Client: What is the starting design, and how does it sit?

Consultant: It is an antibody Fv against bacterial ferrous iron transport protein A. Every structure and outcome here is a computer prediction, with no laboratory measurement behind it.

Client: The target sequence is: MLRPLSDLKSGERGIVRELQGGRRLAARLAGLGLTPGALVGVVHNYGRGPLTVAVLHTRVALGLGQAARVLVETTEAER

The starting Fv is: VH: QVQLQQPGAELVKPGASVKLSCKASGYIFTNYYMHWVKQRPGHGLEWIGEIDPEDGDTNYNEKIQKKATLTADKSSSTAFMQLSSLTSEDSAVYYCAREASGGALAVWGAGTTVTVSS VL: DILLTQSPAILSVSPGERVSFSCRASQSVSDSLHWYQQRTNGSPRLLIKYASSLESGIPSRFSGSGSGTDFTLSINSVESEDIANYYCQQSKSGTLTFGSGTKLEIK

Consultant: Numbering is sequential along each chain. Binder residues carry HC or LC, for heavy or light chain, and the others are the target's. HC Asn31 and HC Tyr33 lie against the helix bearing Leu64, Gly65 and Arg69. HC Glu50 and HC Glu99 form salt bridges with Arg69, as HC Asp57 does with Arg24. The light chain meets Glu18, Gln20 and Gly21.

Client: Briefly, LC Ser30 to Asn with LC Asp31 to Asn, and predicted binding?

Consultant: It improves, making this the working design. In CDR-L1, LC Ser30 only grazes Glu18, whereas the longer asparagine hydrogen-bonds to it. LC Asn31 adds a hydrogen bond to the Leu2 backbone. Amide donors seem to suit these acceptors, though contacts also shift elsewhere and neither change is isolated.

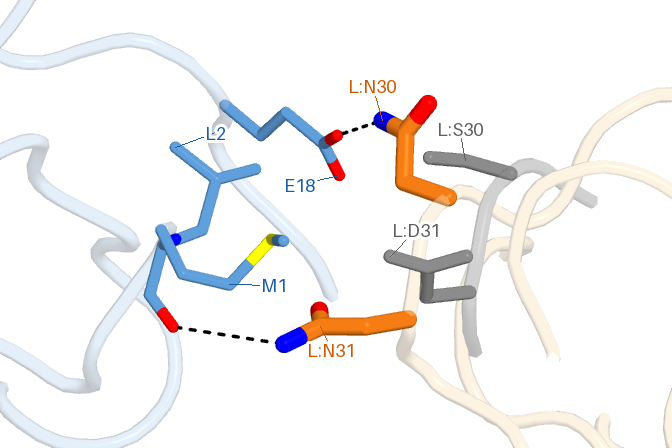
LC Ser30 to Asn and LC Asp31 to Asn by target Met1, Leu2 and Glu18, with old side chains gray, new ones orange and target residues blue. Only one of the repeated predictions is pictured each time, with dashes for its possible hydrogen bonds; only those that persist from model to model count as bonds in the text.

Client: Suppose HC Asn31 becomes Asp. Is the predicted binder poorer?

Consultant: No, better, and the change is kept. This CDR-H1 residue still touches Leu64 and bonds backbone to backbone with Gly65, but its other hydrogen bond moves from the backbone of Arg48 to that of Gly49. A negative charge may suit this arginine-bearing loop.

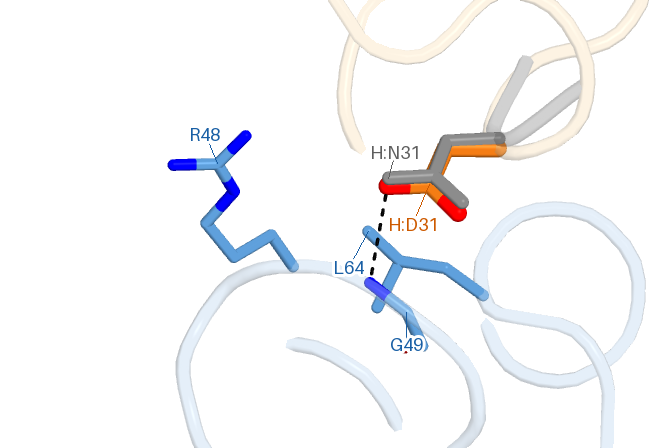
HC Asn31 to Asp by target Arg48, Gly49 and Leu64.

Client: Does HC Ala100 to Gly with HC Ser101 to Leu give better affinity than the working design?

Consultant: Yes, predicted affinity is better, and both are carried forward. In CDR-H3, HC Leu101 trades the serine's hydrogen bond with Asp7 for packing against Leu64, plausibly a useful hydrophobic contact. HC position 100 has no lasting contact either way, and its share is unknown.

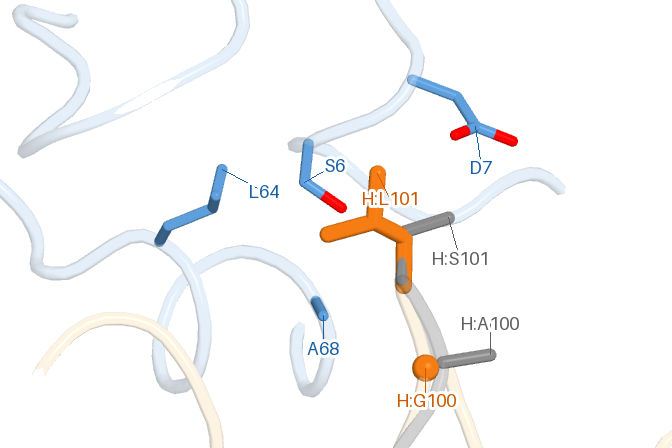
HC Ala100 to Gly and HC Ser101 to Leu by target Ser6, Asp7, Leu64 and Ala68.

Client: What does HC Leu101 to Ile do to binding?

Consultant: It is predicted to impair it, so leucine stays. Isoleucine loses Leu64 and merely brushes Ser6 and Asp7. Both are hydrophobic, so shape probably matters: isoleucine branches closer to the backbone.

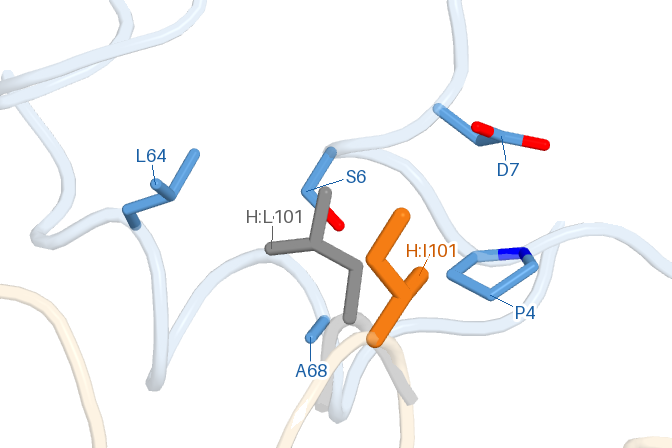
HC Leu101 to Ile by target Pro4, Ser6, Asp7, Leu64 and Ala68.

Client: With HC Tyr33 to Ile and LC Thr95 to Ile, would it bind more poorly?

Consultant: Yes, much more poorly in the prediction. In CDR-H1, HC Tyr33 rests against Gly65 and Arg69, while isoleucine keeps only Gly65. HC Thr58 also loses its backbone hydrogen bond to Arg24. LC position 95, in CDR-L3, makes no consistent contact, so the missing ring is the likelier cause.

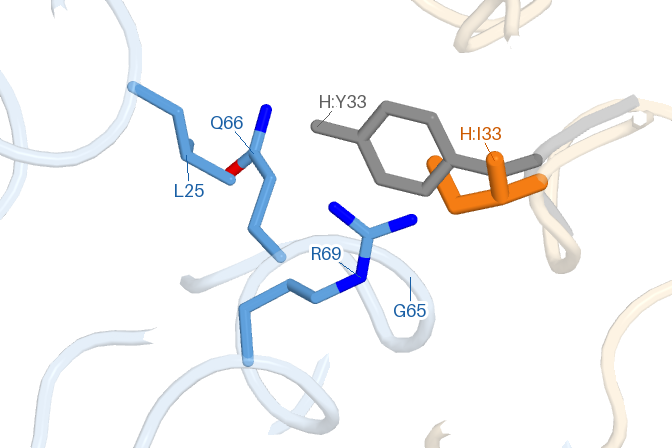
HC Tyr33 to Ile by target Leu25, Gly65, Gln66 and Arg69.

Client: Does HC Asp55 to Glu with LC Ser32 to Leu raise affinity?

Consultant: No, expected affinity is far poorer. HC Asp55, in CDR-H2, only skims Gln66, while LC Ser32, in CDR-L1, hydrogen-bonds to Gln20, which a leucine side chain cannot do. The mutant has no reliable modelled placement, so the cause stays uncertain.

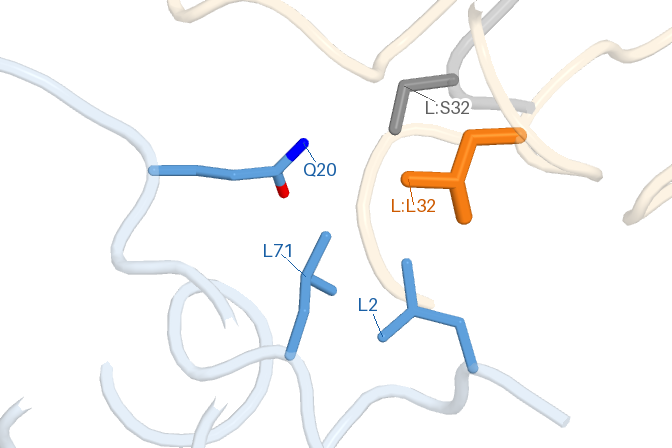
LC Ser32 to Leu by target Leu2, Gln20 and Leu71.

Client: HC Tyr33 to Ile with HC Gly56 to Asp, and binding?

Consultant: It is predicted to suffer badly. Isoleucine again loses Arg69, and HC position 56, in CDR-H2, stays clear of the target. HC Asp55 gains a salt bridge to Arg28 without rescuing the mutant. Two large drops sharing one change point toward the lost tyrosine.

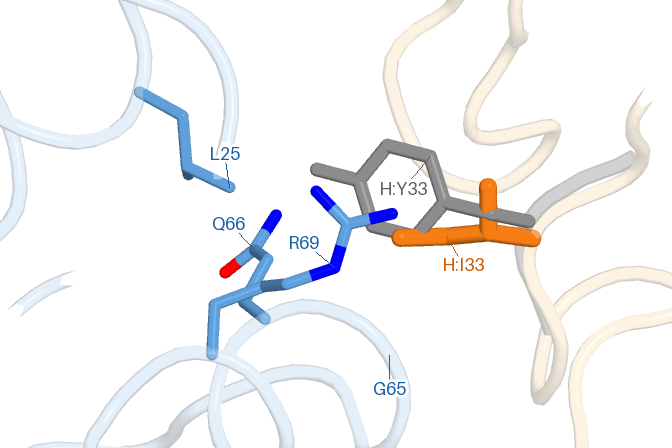
HC Tyr33 to Ile by target Leu25, Gly65, Gln66 and Arg69.

Client: Suppose HC Ile28 becomes Trp. Is that a poorer binder?

Consultant: No, it is modelled as about equally good, and the working design stands. Either side chain lies against Arg48 from CDR-H1, so there seems to be room for bulk but no reward.

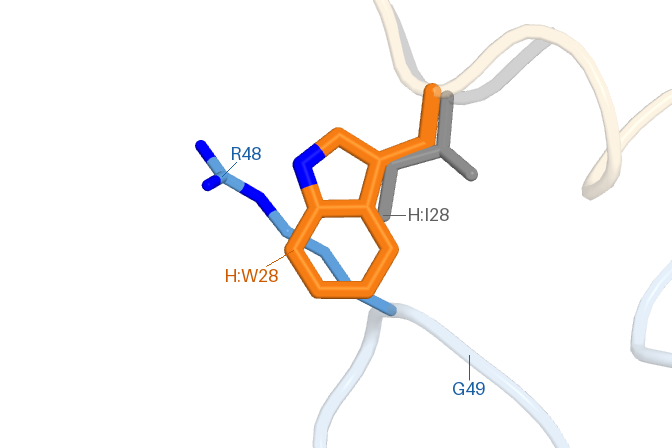
HC Ile28 to Trp by target Arg48 and Gly49.

Client: Does HC Tyr33 to Phe with LC Ser32 to Asp give better affinity?

Consultant: No, predicted affinity is poorer. Phenylalanine keeps Gly65 and Arg69 and adds Leu25 and Gln66. LC Asp32 still bonds to Gln20 but puts negative charge beside Glu18, and LC Asn30 loses its bond there. Repulsion is plausible, although the missing tyrosine hydroxyl could also matter.

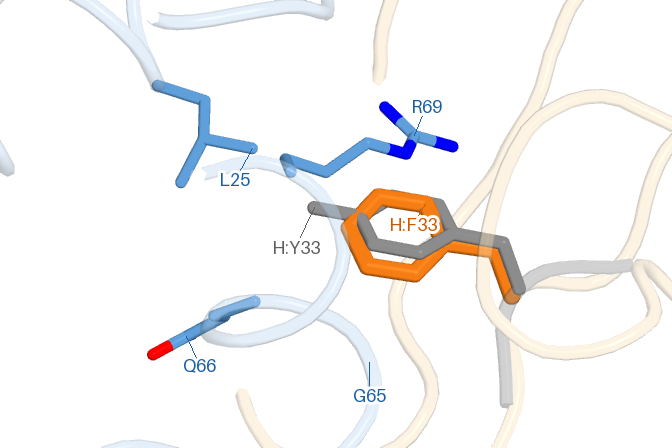
HC Tyr33 to Phe by target Leu25, Gly65, Gln66 and Arg69.

Client: How do HC Leu101 to Ser and LC Asn30 to Gly affect binding?

Consultant: They weaken it in the prediction. Serine gives up Leu64 for glancing contacts with Pro4, Asp7 and Ala68, and glycine has no side chain to bond to Glu18. Either loss could be responsible.

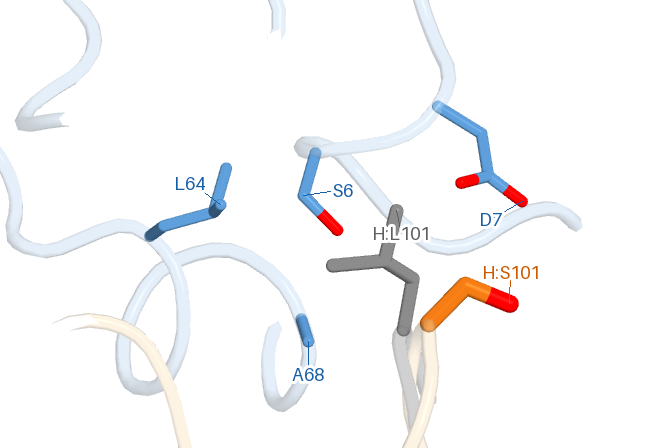
HC Leu101 to Ser by target Ser6, Asp7, Leu64 and Ala68.

Client: If HC Tyr33 becomes Lys, does the binder get poorer?

Consultant: Yes, far poorer as computed, with no dependable pose. This single change shows that the position matters. Lysine presumably sacrifices the flat packing surface while bringing positive charge toward Arg69.

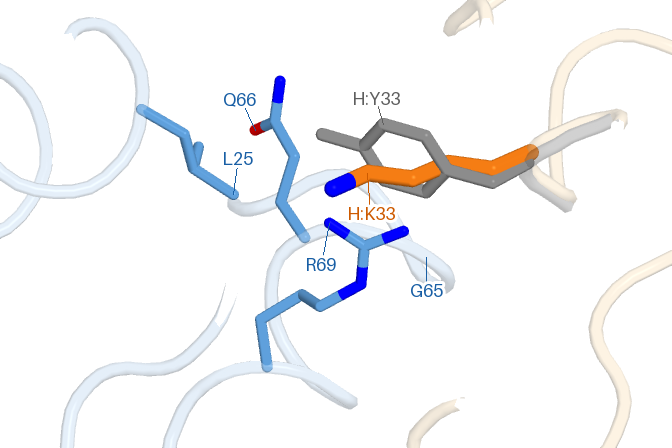
HC Tyr33 to Lys, laid onto the working design's pose, by target Leu25, Gly65, Gln66 and Arg69.

Client: Does HC Ile28 to Leu with LC Ser32 to Glu improve affinity?

Consultant: No, modelled affinity falls sharply. Leucine loosens the Arg48 contact, and HC Asn59 loses its packing against Gly22. Glutamate keeps the Gln20 bond but, like aspartate, sets an acid beside Glu18, and the bond from LC Asn30 disappears again. That suggests repulsion, though both changes may contribute.

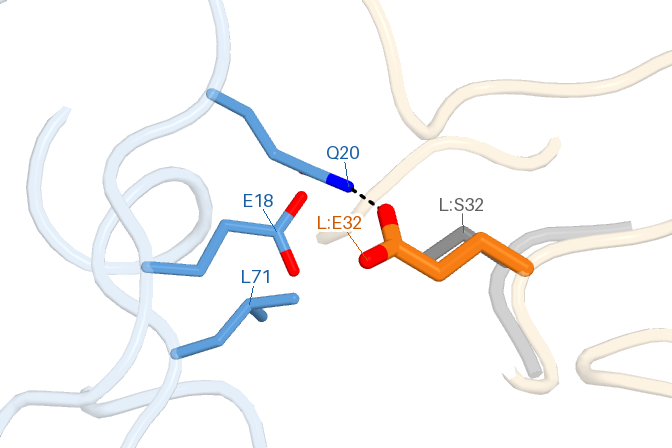
LC Ser32 to Glu by target Glu18, Gln20 and Leu71.

Client: Briefly, HC Asp31 to Glu and binding?

Consultant: A large predicted loss. Glutamate keeps the Gly65 backbone bond but rests against Gly49 and Pro50, losing the Gly49 hydrogen bond and the Leu64 contact. HC Ile28 also leaves Arg48. The charge is unchanged, so the extra carbon probably spoils the fit.

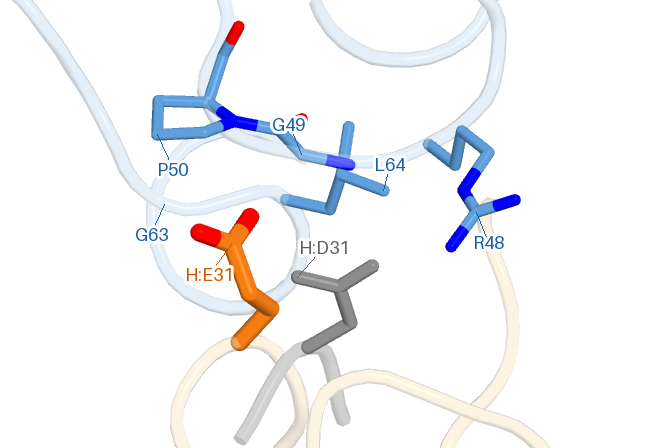
HC Asp31 to Glu by target Arg48, Gly49, Pro50, Gly63 and Leu64.

Client: Suppose HC Glu50 becomes Leu and HC Asp57 becomes Tyr. Is it a poorer binder?

Consultant: Yes, it is expected to be much poorer, and no trustworthy pose emerges. These CDR-H2 acids pair with Arg69 and Arg24 respectively, and neutral replacements cannot form salt bridges. Their separate importance is unresolved.

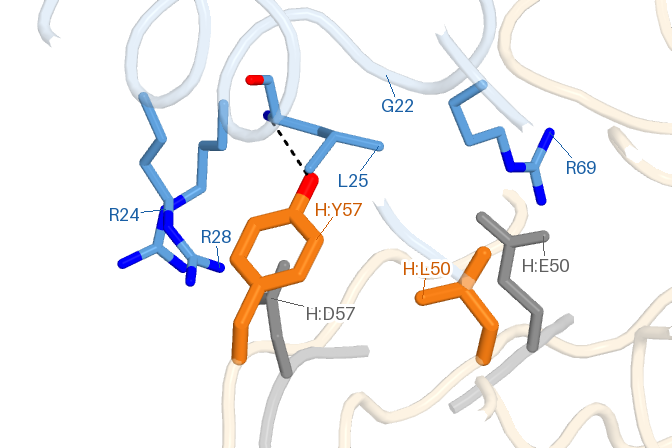
HC Glu50 to Leu and HC Asp57 to Tyr by target Gly22, Arg24, Leu25, Arg28 and Arg69.

Client: Does HC Ala104 to Gly give better affinity?

Consultant: No, predicted affinity is about equal, so it is not adopted. Neither residue holds onto the target from this spot in CDR-H3. Elsewhere, LC Tyr50 gains Leu71 while HC Thr58 loses Arg24.

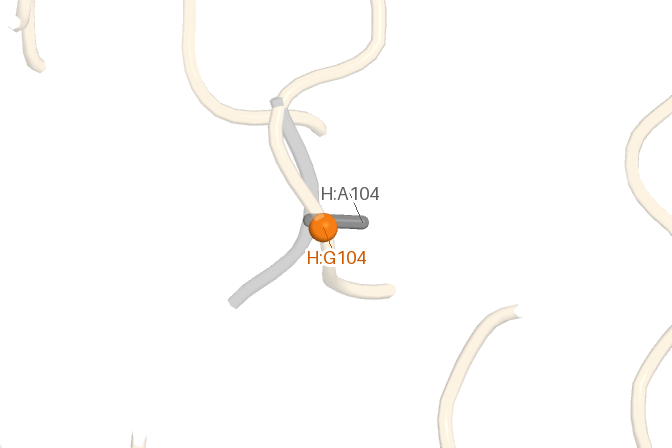
HC Ala104 to Gly, with no target residue near enough to draw.

Client: Which design is best overall?

Consultant: The one with LC Asn30, LC Asn31, HC Asp31, HC Gly100 and HC Leu101. It is predicted to bind far better than the start, with a confidently modelled interface.

Its sequence is: VH: QVQLQQPGAELVKPGASVKLSCKASGYIFTDYYMHWVKQRPGHGLEWIGEIDPEDGDTNYNEKIQKKATLTADKSSSTAFMQLSSLTSEDSAVYYCAREGLGGALAVWGAGTTVTVSS VL: DILLTQSPAILSVSPGERVSFSCRASQSVNNSLHWYQQRTNGSPRLLIKYASSLESGIPSRFSGSGSGTDFTLSINSVESEDIANYYCQQSKSGTLTFGSGTKLEIK

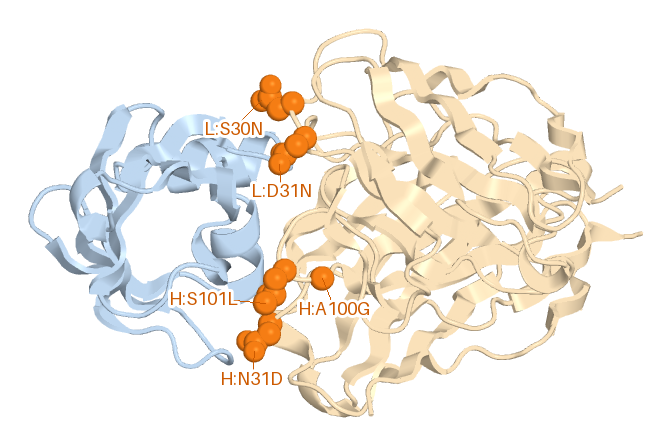
The whole final complex, with the target pale blue, the binder pale orange and side chains that differ from the start as orange spheres.

Client: What does this target want from a binder?

Consultant: The predictions favor acids facing its arginines: HC Glu50 and HC Glu99 at Arg69, and HC Asp57 at Arg24. They favor an aromatic ring at HC position 33 against Gly65 and Arg69, with tyrosine the best supported. Length and shape count too, with aspartate at HC position 31 for the Gly49 backbone and leucine at HC position 101 for Leu64. HC position 28 accepts isoleucine or tryptophan against Arg48.

On the light chain, they favor neutral polar side chains: LC Asn30 for Glu18, LC Asn31 for the Leu2 backbone and LC Ser32 for Gln20. They disfavor lysine at HC position 33, glutamate at HC position 31 and isoleucine at HC position 101. On the weaker evidence of paired changes, they also argue against isoleucine at HC position 33, acids or leucine at LC position 32, and removing HC Glu50 and HC Asp57 together.